The starting design was a 125-residue nanobody (VHH) directed at the nucleotide exchange factor GrpE from Spirochaetota.

Target sequence: MEKNMGDTGDKVETGEDVMKLVRNNEIKLTNILTKMVFLESSLDEILDKEEQENEKSFLSLIPIFDNLDAACNSALESENPELGKGLEIVKSKLLQYYSPQGLTPSAELGMKFDPRFHEAVGTAANSTEPGLISDVIVQGWLLAGKVLRFAKVIITT

Starting binder sequence: EVQLVESGGGLVQPGGSLRLSCAASGVTLRNGYVGWFRQAPGKGREFVATHYVVGGFGRTNYADSVKGRFTISRDNAGNSVYLQMNSLRAEDTAVYYCLFFYYDDDNPARQYEYWGQGTQVTVSS

The predicted pose of the binder on its target:
Amino acid sequence: MEKNMGDTGDKVETGEDVMKLVRNNEIKLTNILTKMVFLESSLDEILDKEEQENEKSFLSLIPIFDNLDAACNSALESENPELGKGLEIVKSKLLQYYSPQGLTPSAELGMKFDPRFHEAVGTAANSTEPGLISDVIVQGWLLAGKVLRFAKVIITT
Amino acid sequence: EVQLVESGGGLVQPGGSLRLSCAASGVTLRNGYVGWFRQAPGKGREFVATHYVVGGFGRTNYADSVKGRFTISRDNAGNSVYLQMNSLRAEDTAVYYCLFFYYDDDNPARQYEYWGQGTQVTVSS
């Protein structure tokens, strides 16, 4: 076999030599495919972990918004409502900063109740339209359409 | 185990008064949402009053039908919430439920919601 590739000028390969090349290429292709599957799986794991860390960051903002909303409400009901108006501006600017990143509140007074985003804890009598949010007890939050926290609401009947 | 136990219900004449109590065990009411809801036969659970403290700030809300007659209060030292009901009317007849819920400080998406078993209030002449 090896002598056929010598200085005699014989360039005709045997059928066995061709089959050996095909088998070697099949092994290489199998190894490459195995590595590609492993890399794809590893990339998926990295992307999932990065998404979870991003969600954790936004989850940590929710108590801050809760505290800010409570402070706004308290100040607006005080002897100095101008402080409450100033805090509302701060809240609005924070929402403007995070809104393009996909963080949005999910509940608003007068909005139709939607069980995808809201949990009703009770009802209130209303002479207009049933099934509307009459009070937001706890604000809900979405991140790019995904529910981070359900709102707890009172609905009209 | 977290438990909310209502007490103070009973039979009272129109114009009378009652004070409901809700004692919590297994959880501290310091920060979180407390409320009173009522359910009359054949009706849904109606909002009566809520009180919450978040970040040291408190807010109290009342249903229109009870404003000026009912007062919700909280005793953090006694780990209890109260509903003082004055000028009672027949329409106030219902089972009154205490609500408490809060969010986990370490995982804000996780929430805990607890209801008491209820105490009957009957206003009848």

All structures and outcomes here came from computed predictions, not from measurements. Numbering runs sequentially along each chain, not by an antibody scheme, and residues belong to the binder unless marked as the target's.

The nanobody straddled a helical surface and neighbouring strands. CDR2 lay along the target helix from Asp66 to Ser74, while CDR3 reached from target Leu59 and Pro63 across to target Glu119, Arg149 and Lys152. Tyr33 and Phe101 covered target Ile137 and Val138, and the framework met the target loop from Val121 to Thr123. Each variant was built on the baseline, meaning the best design up to that point.

## Variant 1: Arg59 to Asn

In CDR2, Arg59 rested against target Asn73 and formed a salt bridge with target Glu77. Following its change to Asn, the nanobody was predicted to bind more strongly, and this became the baseline. Asn59 hydrogen-bonded to the backbone of target Ala70, suggesting that a short amide suited this helix better than a long, flexible cation.

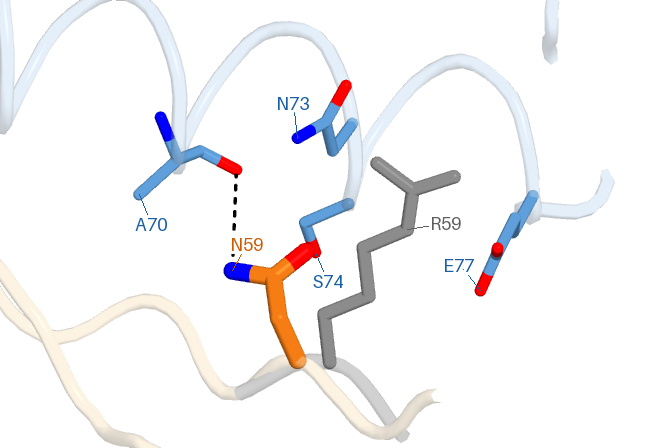
Arg59 (gray) to Asn (orange), with target Ala70, Asn73, Ser74 and Glu77 in blue. Only one of the repeated predictions is pictured each time, with dashes for its possible hydrogen bonds; the discussion ignores those that don't recur across predictions.

## Variant 2: Val54 to Pro

Val54 in CDR2 nestled against target Asp66, Asn67 and Ala70. Applied to the baseline, Pro strongly disfavored predicted binding. It only grazed target Asn67, and Asn59 lost its hydrogen bond, although Thr50 now met target Ile137 and Tyr52 met target Asp66. Proline's constrained backbone may have distorted the loop.

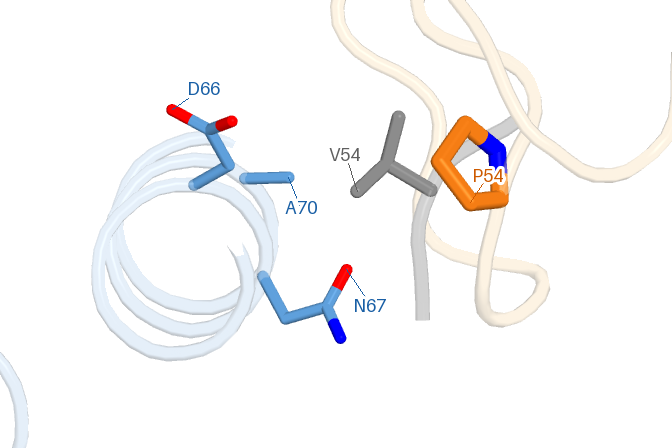
Val54 to Pro, with target Asp66, Asn67 and Ala70.

## Variant 3: Asn59 to Arg, Ala109 to Gly

Asn59 bonded to the backbone of target Ala70, while Ala109 in CDR3 brushed target Leu59 and Leu148. The pair amounted to a downgrade in modelled binding. Arg59 contacted target Asn73 and bonded to the backbone of target Val136, Gly109 remained peripheral, and Val54 left target Ala70. Undoing the first change probably contributed, but the effect of Gly109 was not isolated.

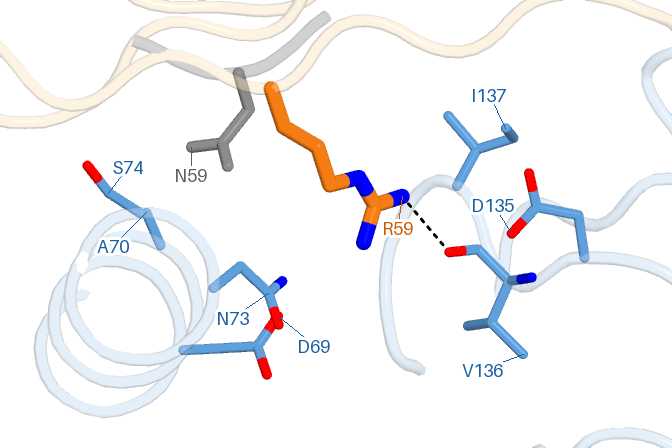
Asn59 to Arg, with target residues including Ala70, Asn73 and Val136.

## Variant 4: Val54 to Ala, Tyr103 to Gly

Val54 lay on the target helix, and Tyr103 in CDR3 lay against target Val138 and Arg149. This variant was a weaker predicted binder than the baseline. Ala54 retained only target Asn67, Gly103 made no stable contact, and the Asn59 hydrogen bond disappeared. Both truncations removed packing surface, so either could have been responsible.

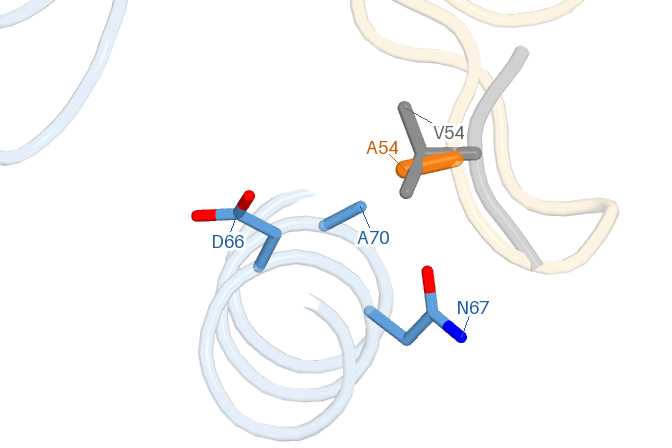
Val54 to Ala, beside target Asp66, Asn67 and Ala70.

## Variant 5: Tyr33 to Ala

In the baseline, Tyr33 of CDR1 covered target Val138. For Ala, the predicted outcome was a loss of affinity. The methyl group scarcely reached target Ile137 and Val138, and Tyr103 shifted from target Val138 to target Asp66. The ring at position 33 probably both shielded this hydrophobic patch and helped position Tyr103.

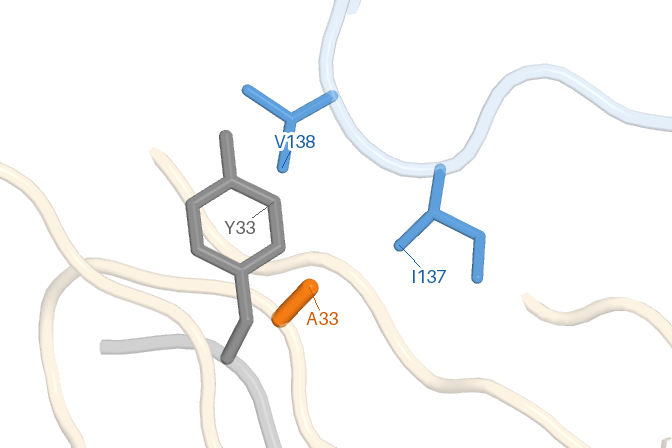
Tyr33 to Ala, with target Ile137 and Val138.

## Variant 6: Tyr103 to Glu

Tyr103 spanned target Val138 and Arg149. Following its change to Glu, the nanobody was expected to bind more weakly. Glu103 formed a salt bridge with target Arg149, but gave up target Val138 and sat near the like charge of target Asp66. The ion pair apparently could not offset the repulsion and lost packing.

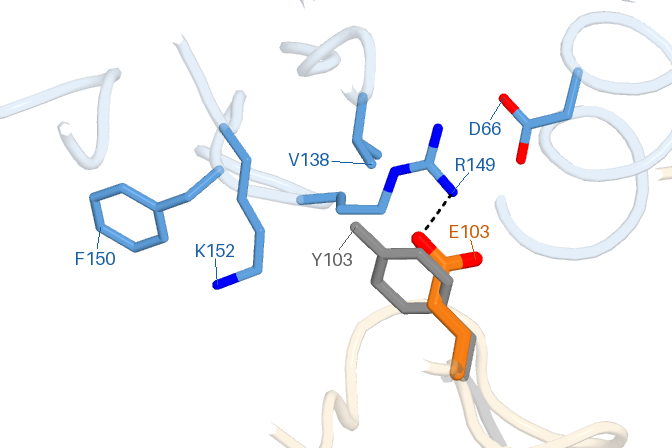
Tyr103 to Glu, with target residues including Asp66, Val138 and Arg149.

## Variant 7: Pro108 to Ser

Pro108 in CDR3 sat against target Leu59 and Pro63. Introducing Ser was roughly neutral for predicted binding, and the baseline was kept. Ser108 hydrogen-bonded to the backbone of target Leu59 and contacted target Ile62 and Pro63, plausibly an even trade for the proline ring.

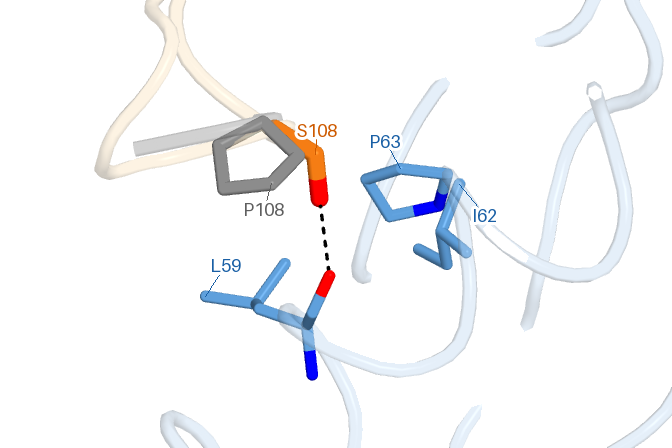
Pro108 to Ser, with target Leu59, Ile62 and Pro63.

## Variant 8: Asn59 to Ile

Asn59 supplied the hydrogen bond to the backbone of target Ala70. Ile represented a large downgrade in computed binding. It touched that alanine without bonding, while Tyr33, Val54 and Phe57 lost their contacts with target Val138, Ala70 and Ser74, respectively. A branched, nonpolar side chain seemed unable to seat the loop as the amide had.

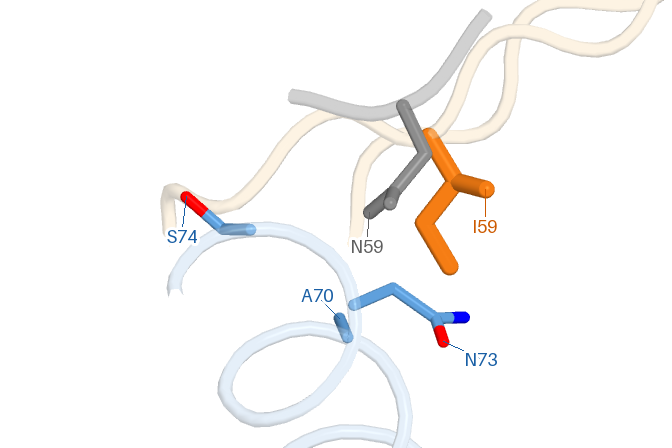
Asn59 to Ile, with target Ala70, Asn73 and Ser74.

## Variant 9: Pro108 to Tyr

Pro108, still against target Leu59 and Pro63, was changed to Tyr. This variant was the stronger predicted binder and became the baseline. Tyr108 lay over target Ile62 and Pro63. Because Ser had reached the same residues without benefit, the gain may have reflected the broader aromatic surface.

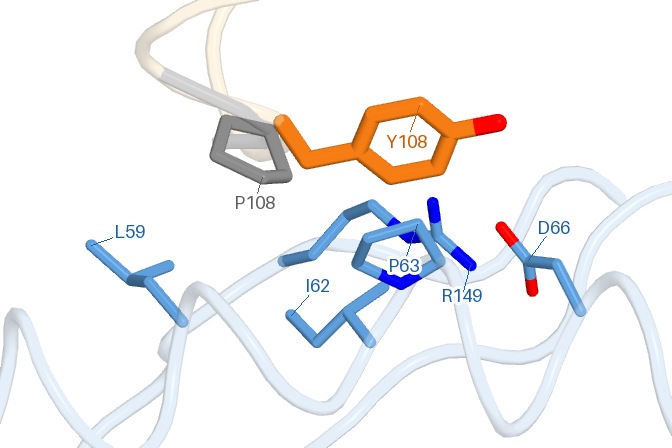
Pro108 to Tyr, with target residues including Leu59, Ile62 and Pro63.

## Variant 10: Phe57 to Gln

Phe57 in CDR2 covered target Ala70, Ala71 and Ser74. With Gln, the prediction was a large loss of affinity. The complex could not be modelled reliably, so no new contacts could be assigned. These small target side chains probably offered a shallow surface better suited to a flat ring than to a flexible amide.

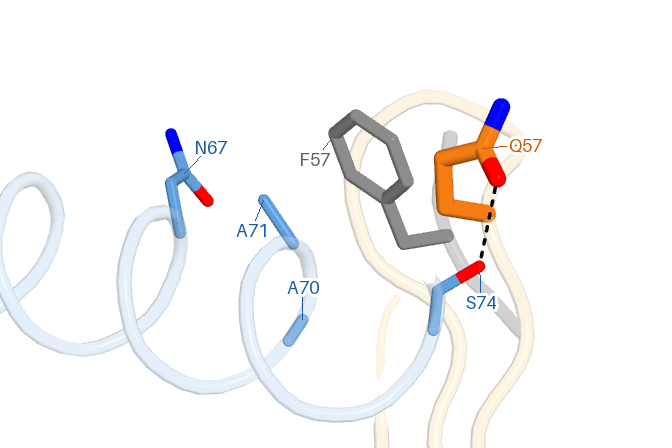
Phe57 to Gln, with target Asn67, Ala70, Ala71 and Ser74.

## Variant 11: Tyr52 to Phe, Tyr103 to Trp

Tyr52 in CDR2 only skimmed target Ala70, Asn73 and Ile137, whereas Tyr103 pressed against target Val138 and Arg149. After both changes, the nanobody was predicted to bind far more weakly. Phe52 brushed target Ile137, Trp103 merely grazed target Asp66, and Gln111 lost its hydrogen bonds to target Glu119 and Lys152. The indole may have been too bulky, although removal of the Tyr52 hydroxyl could also have mattered.

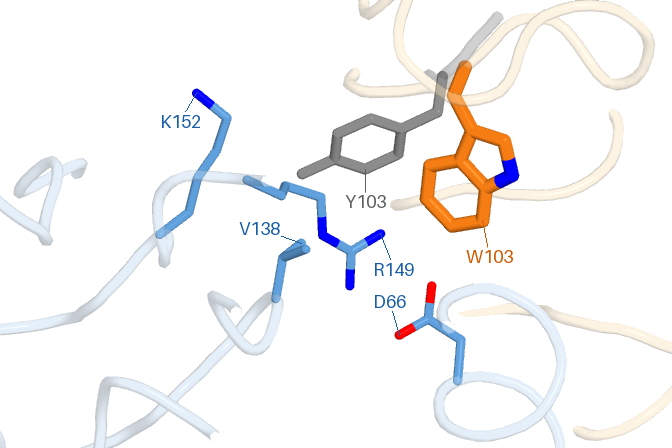
Tyr103 to Trp, with target Asp66, Val138, Arg149 and Lys152.

## Variant 12: Gly55 to Leu

Gly55 in CDR2 hydrogen-bonded through its backbone to target Asn67. Placing Leu here strongly disfavored modelled binding. Side-chain contact with target Asn67 replaced the bond, and Val54 lost target Asp66. The loop may have needed glycine's small size or backbone freedom to approach the helix.

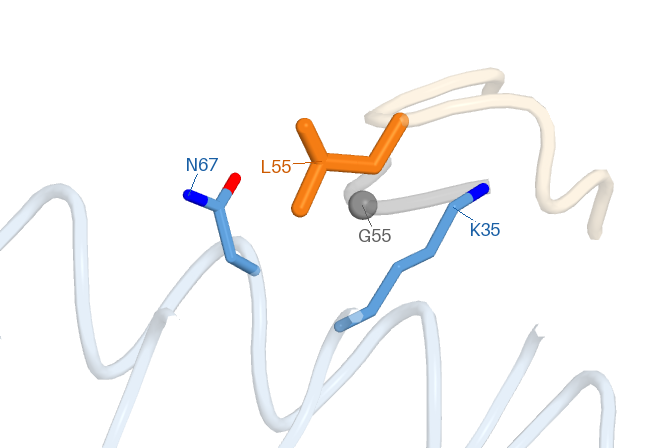
Gly55 to Leu, with the old binder laid onto the new pose and target Lys35 and Asn67 drawn.

## Variant 13: Gly55 to Glu, Tyr103 to Phe

Gly55 bonded to target Asn67, and Tyr103 contacted target Val138 and Arg149. Together, the changes were a large downgrade to predicted binding. Phe103 preserved both contacts, but Glu55 hardly reached target Asn67, and Val54 came away from target Asp66 and Ala70. This pointed toward the loss of glycine, although Phe103 was not tested alone.

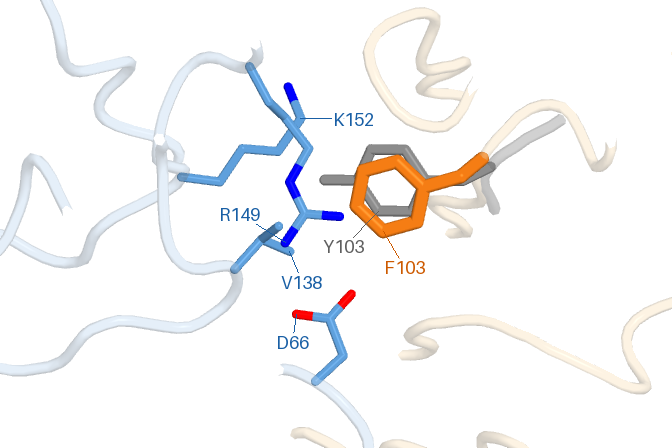
Tyr103 to Phe, with target Asp66, Val138, Arg149 and Lys152.

## Variant 14: Gln111 to Tyr

Gln111 in CDR3 hydrogen-bonded to target Glu119 and Lys152. Against the baseline, the Tyr variant was by far the weaker predicted binder. Tyr111 bonded to and leaned on target Lys152 but lost target Glu119. Elsewhere, Tyr33 gained target Ile137 and Trp115 gained target Val121, while Val54 and Gly55 lost target Asp66 and Asn67, respectively. The larger ring may have tilted the nanobody away from the helix.

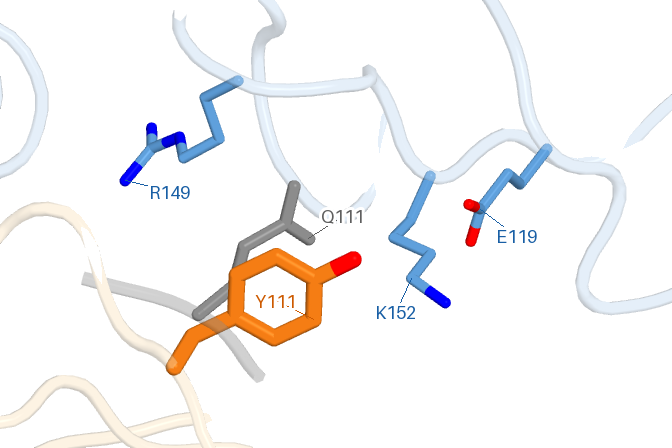
Gln111 to Tyr, with target Glu119, Arg149 and Lys152.

## Variant 15: Tyr103 to Arg, Asn107 to Ile

Tyr103 rested on target Val138 and Arg149, while Asn107, also in CDR3, lightly touched target Leu59. The computed outcome was a large loss of affinity. Arg103 formed a salt bridge with target Asp66 but approached the positive target Arg149, Ile107 stayed marginal, and Gly55 lost its hydrogen bond. Although Arg103 was not isolated, it mirrored Glu103, suggesting that either charge met a repelling neighbour here.

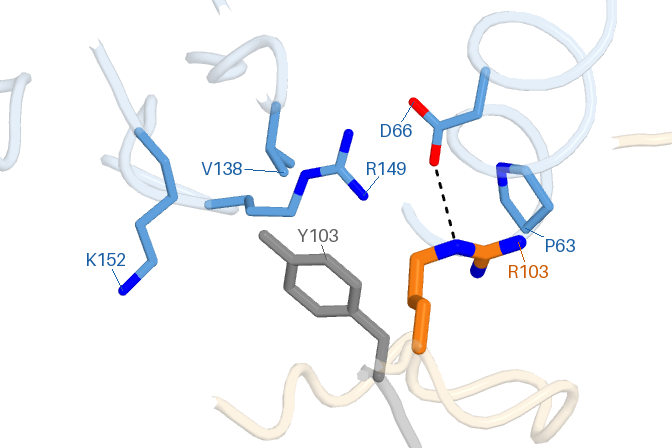
Tyr103 to Arg, with target residues including Asp66, Val138 and Arg149.

## Variant 16: Tyr103 to Ala

This change removed the ring lying against target Val138 and Arg149. Afterward, the nanobody was expected to bind much more weakly. Ala103 had no persistent contact, and Val54, Tyr108 and Gln111 lost target Ala70, Ile62 and Glu119, respectively. New packing by Tyr33, Tyr52 and Asn59 did not compensate, implying that Tyr103 braced the wider interface.

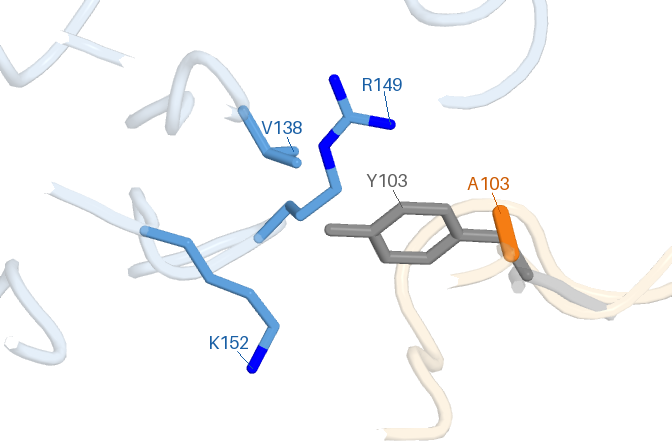
Tyr103 to Ala, with target Val138, Arg149 and Lys152.

## Variant 17: Thr50 to Ile, Gln111 to Glu

Thr50 in CDR2 scarcely reached target Ile137, and Gln111 bonded to target Glu119 and Lys152. Applied together, the changes favored predicted binding, and both entered the baseline. Ile50 settled against target Ile137, and Glu111 formed a salt bridge with target Lys152 despite the nearby negative target Glu119. Asn59 added a hydrogen bond to the backbone of target Ser74, and the Tyr108 backbone bonded to target Arg149. Fuller hydrophobic contact, charge pairing or both could explain the gain.

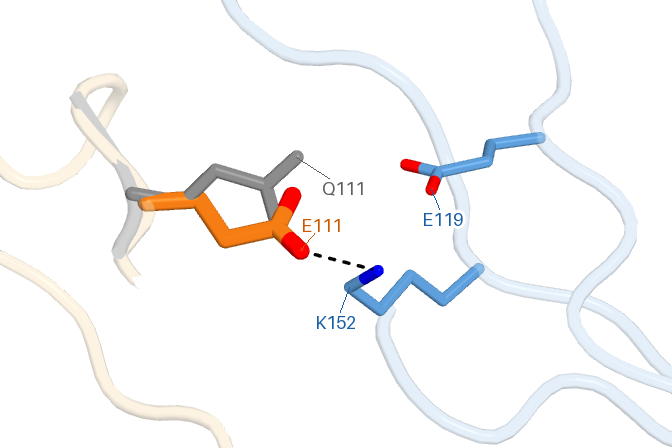
Gln111 to Glu, with target Glu119 and Lys152.

## Variant 18: Asp104 to Gly, Tyr108 to Pro

Asp104 in CDR3 had no stable target contact, whereas Tyr108 covered target Ile62 and Pro63 and bonded through its backbone to target Arg149. The variant was predicted to be neither clearly stronger nor weaker, so the baseline stood. Gly104 stayed clear of the target, Pro108 returned to target Leu59 and Pro63, and Trp115 met target Val121. The contacts did not explain why giving up Tyr108 cost so little, though Gly104 may have compensated.

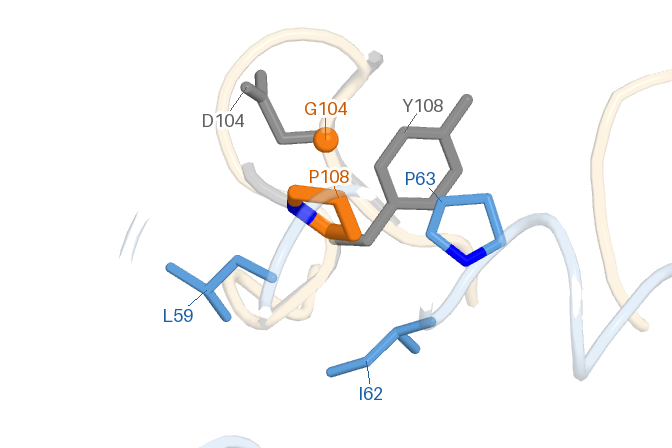
Tyr108 to Pro and Asp104 to Gly, with target Leu59, Ile62 and Pro63.

## The final design and the target's preferences

The best design was variant 17, which carried Thr50 to Ile, Arg59 to Asn, Pro108 to Tyr and Gln111 to Glu. Its predicted binding was far better than that of the starting design, and its interface was modelled with confidence.

Final binder sequence: EVQLVESGGGLVQPGGSLRLSCAASGVTLRNGYVGWFRQAPGKGREFVAIHYVVGGFGNTNYADSVKGRFTISRDNAGNSVYLQMNSLRAEDTAVYYCLFFYYDDDNYAREYEYWGQGTQVTVSS

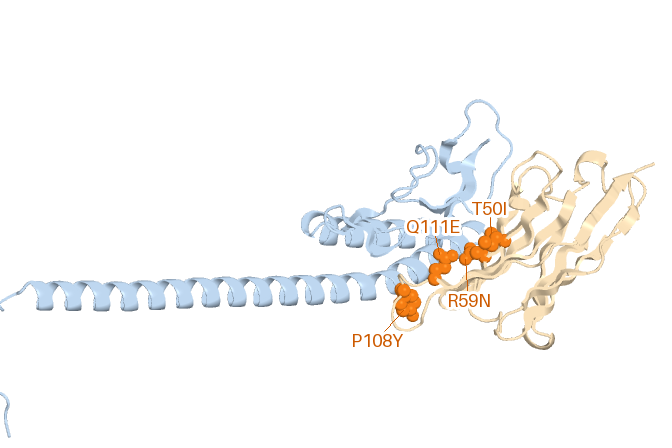
The final complex, with the target pale blue, the binder pale orange and side chains that differ from the start as orange spheres.

Along the target helix, the predictions favored Val54 for close packing, Gly55 for a backbone bond to target Asn67, an aromatic Phe57 and a short, hydrogen-bonding Asn59. Position 108 was more tolerant, with Tyr preferred among the single changes.

On the target strands, they favored rings at positions 33 and 103 over target Val138, and the combination of hydrophobic Ile50 at target Ile137 with acidic Glu111 at target Lys152. Phe101 and Glu113 also engaged that lysine, while framework Phe37, Arg45 and Phe47 held the target's loop and Ile154, but these positions were never varied.

The predictions argued against Pro at position 54, bulk at 55, Gln at 57, Arg or Ile at 59 and Tyr at 111, and against truncating Tyr33 or Tyr103. Charge at position 103, between target Asp66 and Arg149, was disfavored even when it made a salt bridge.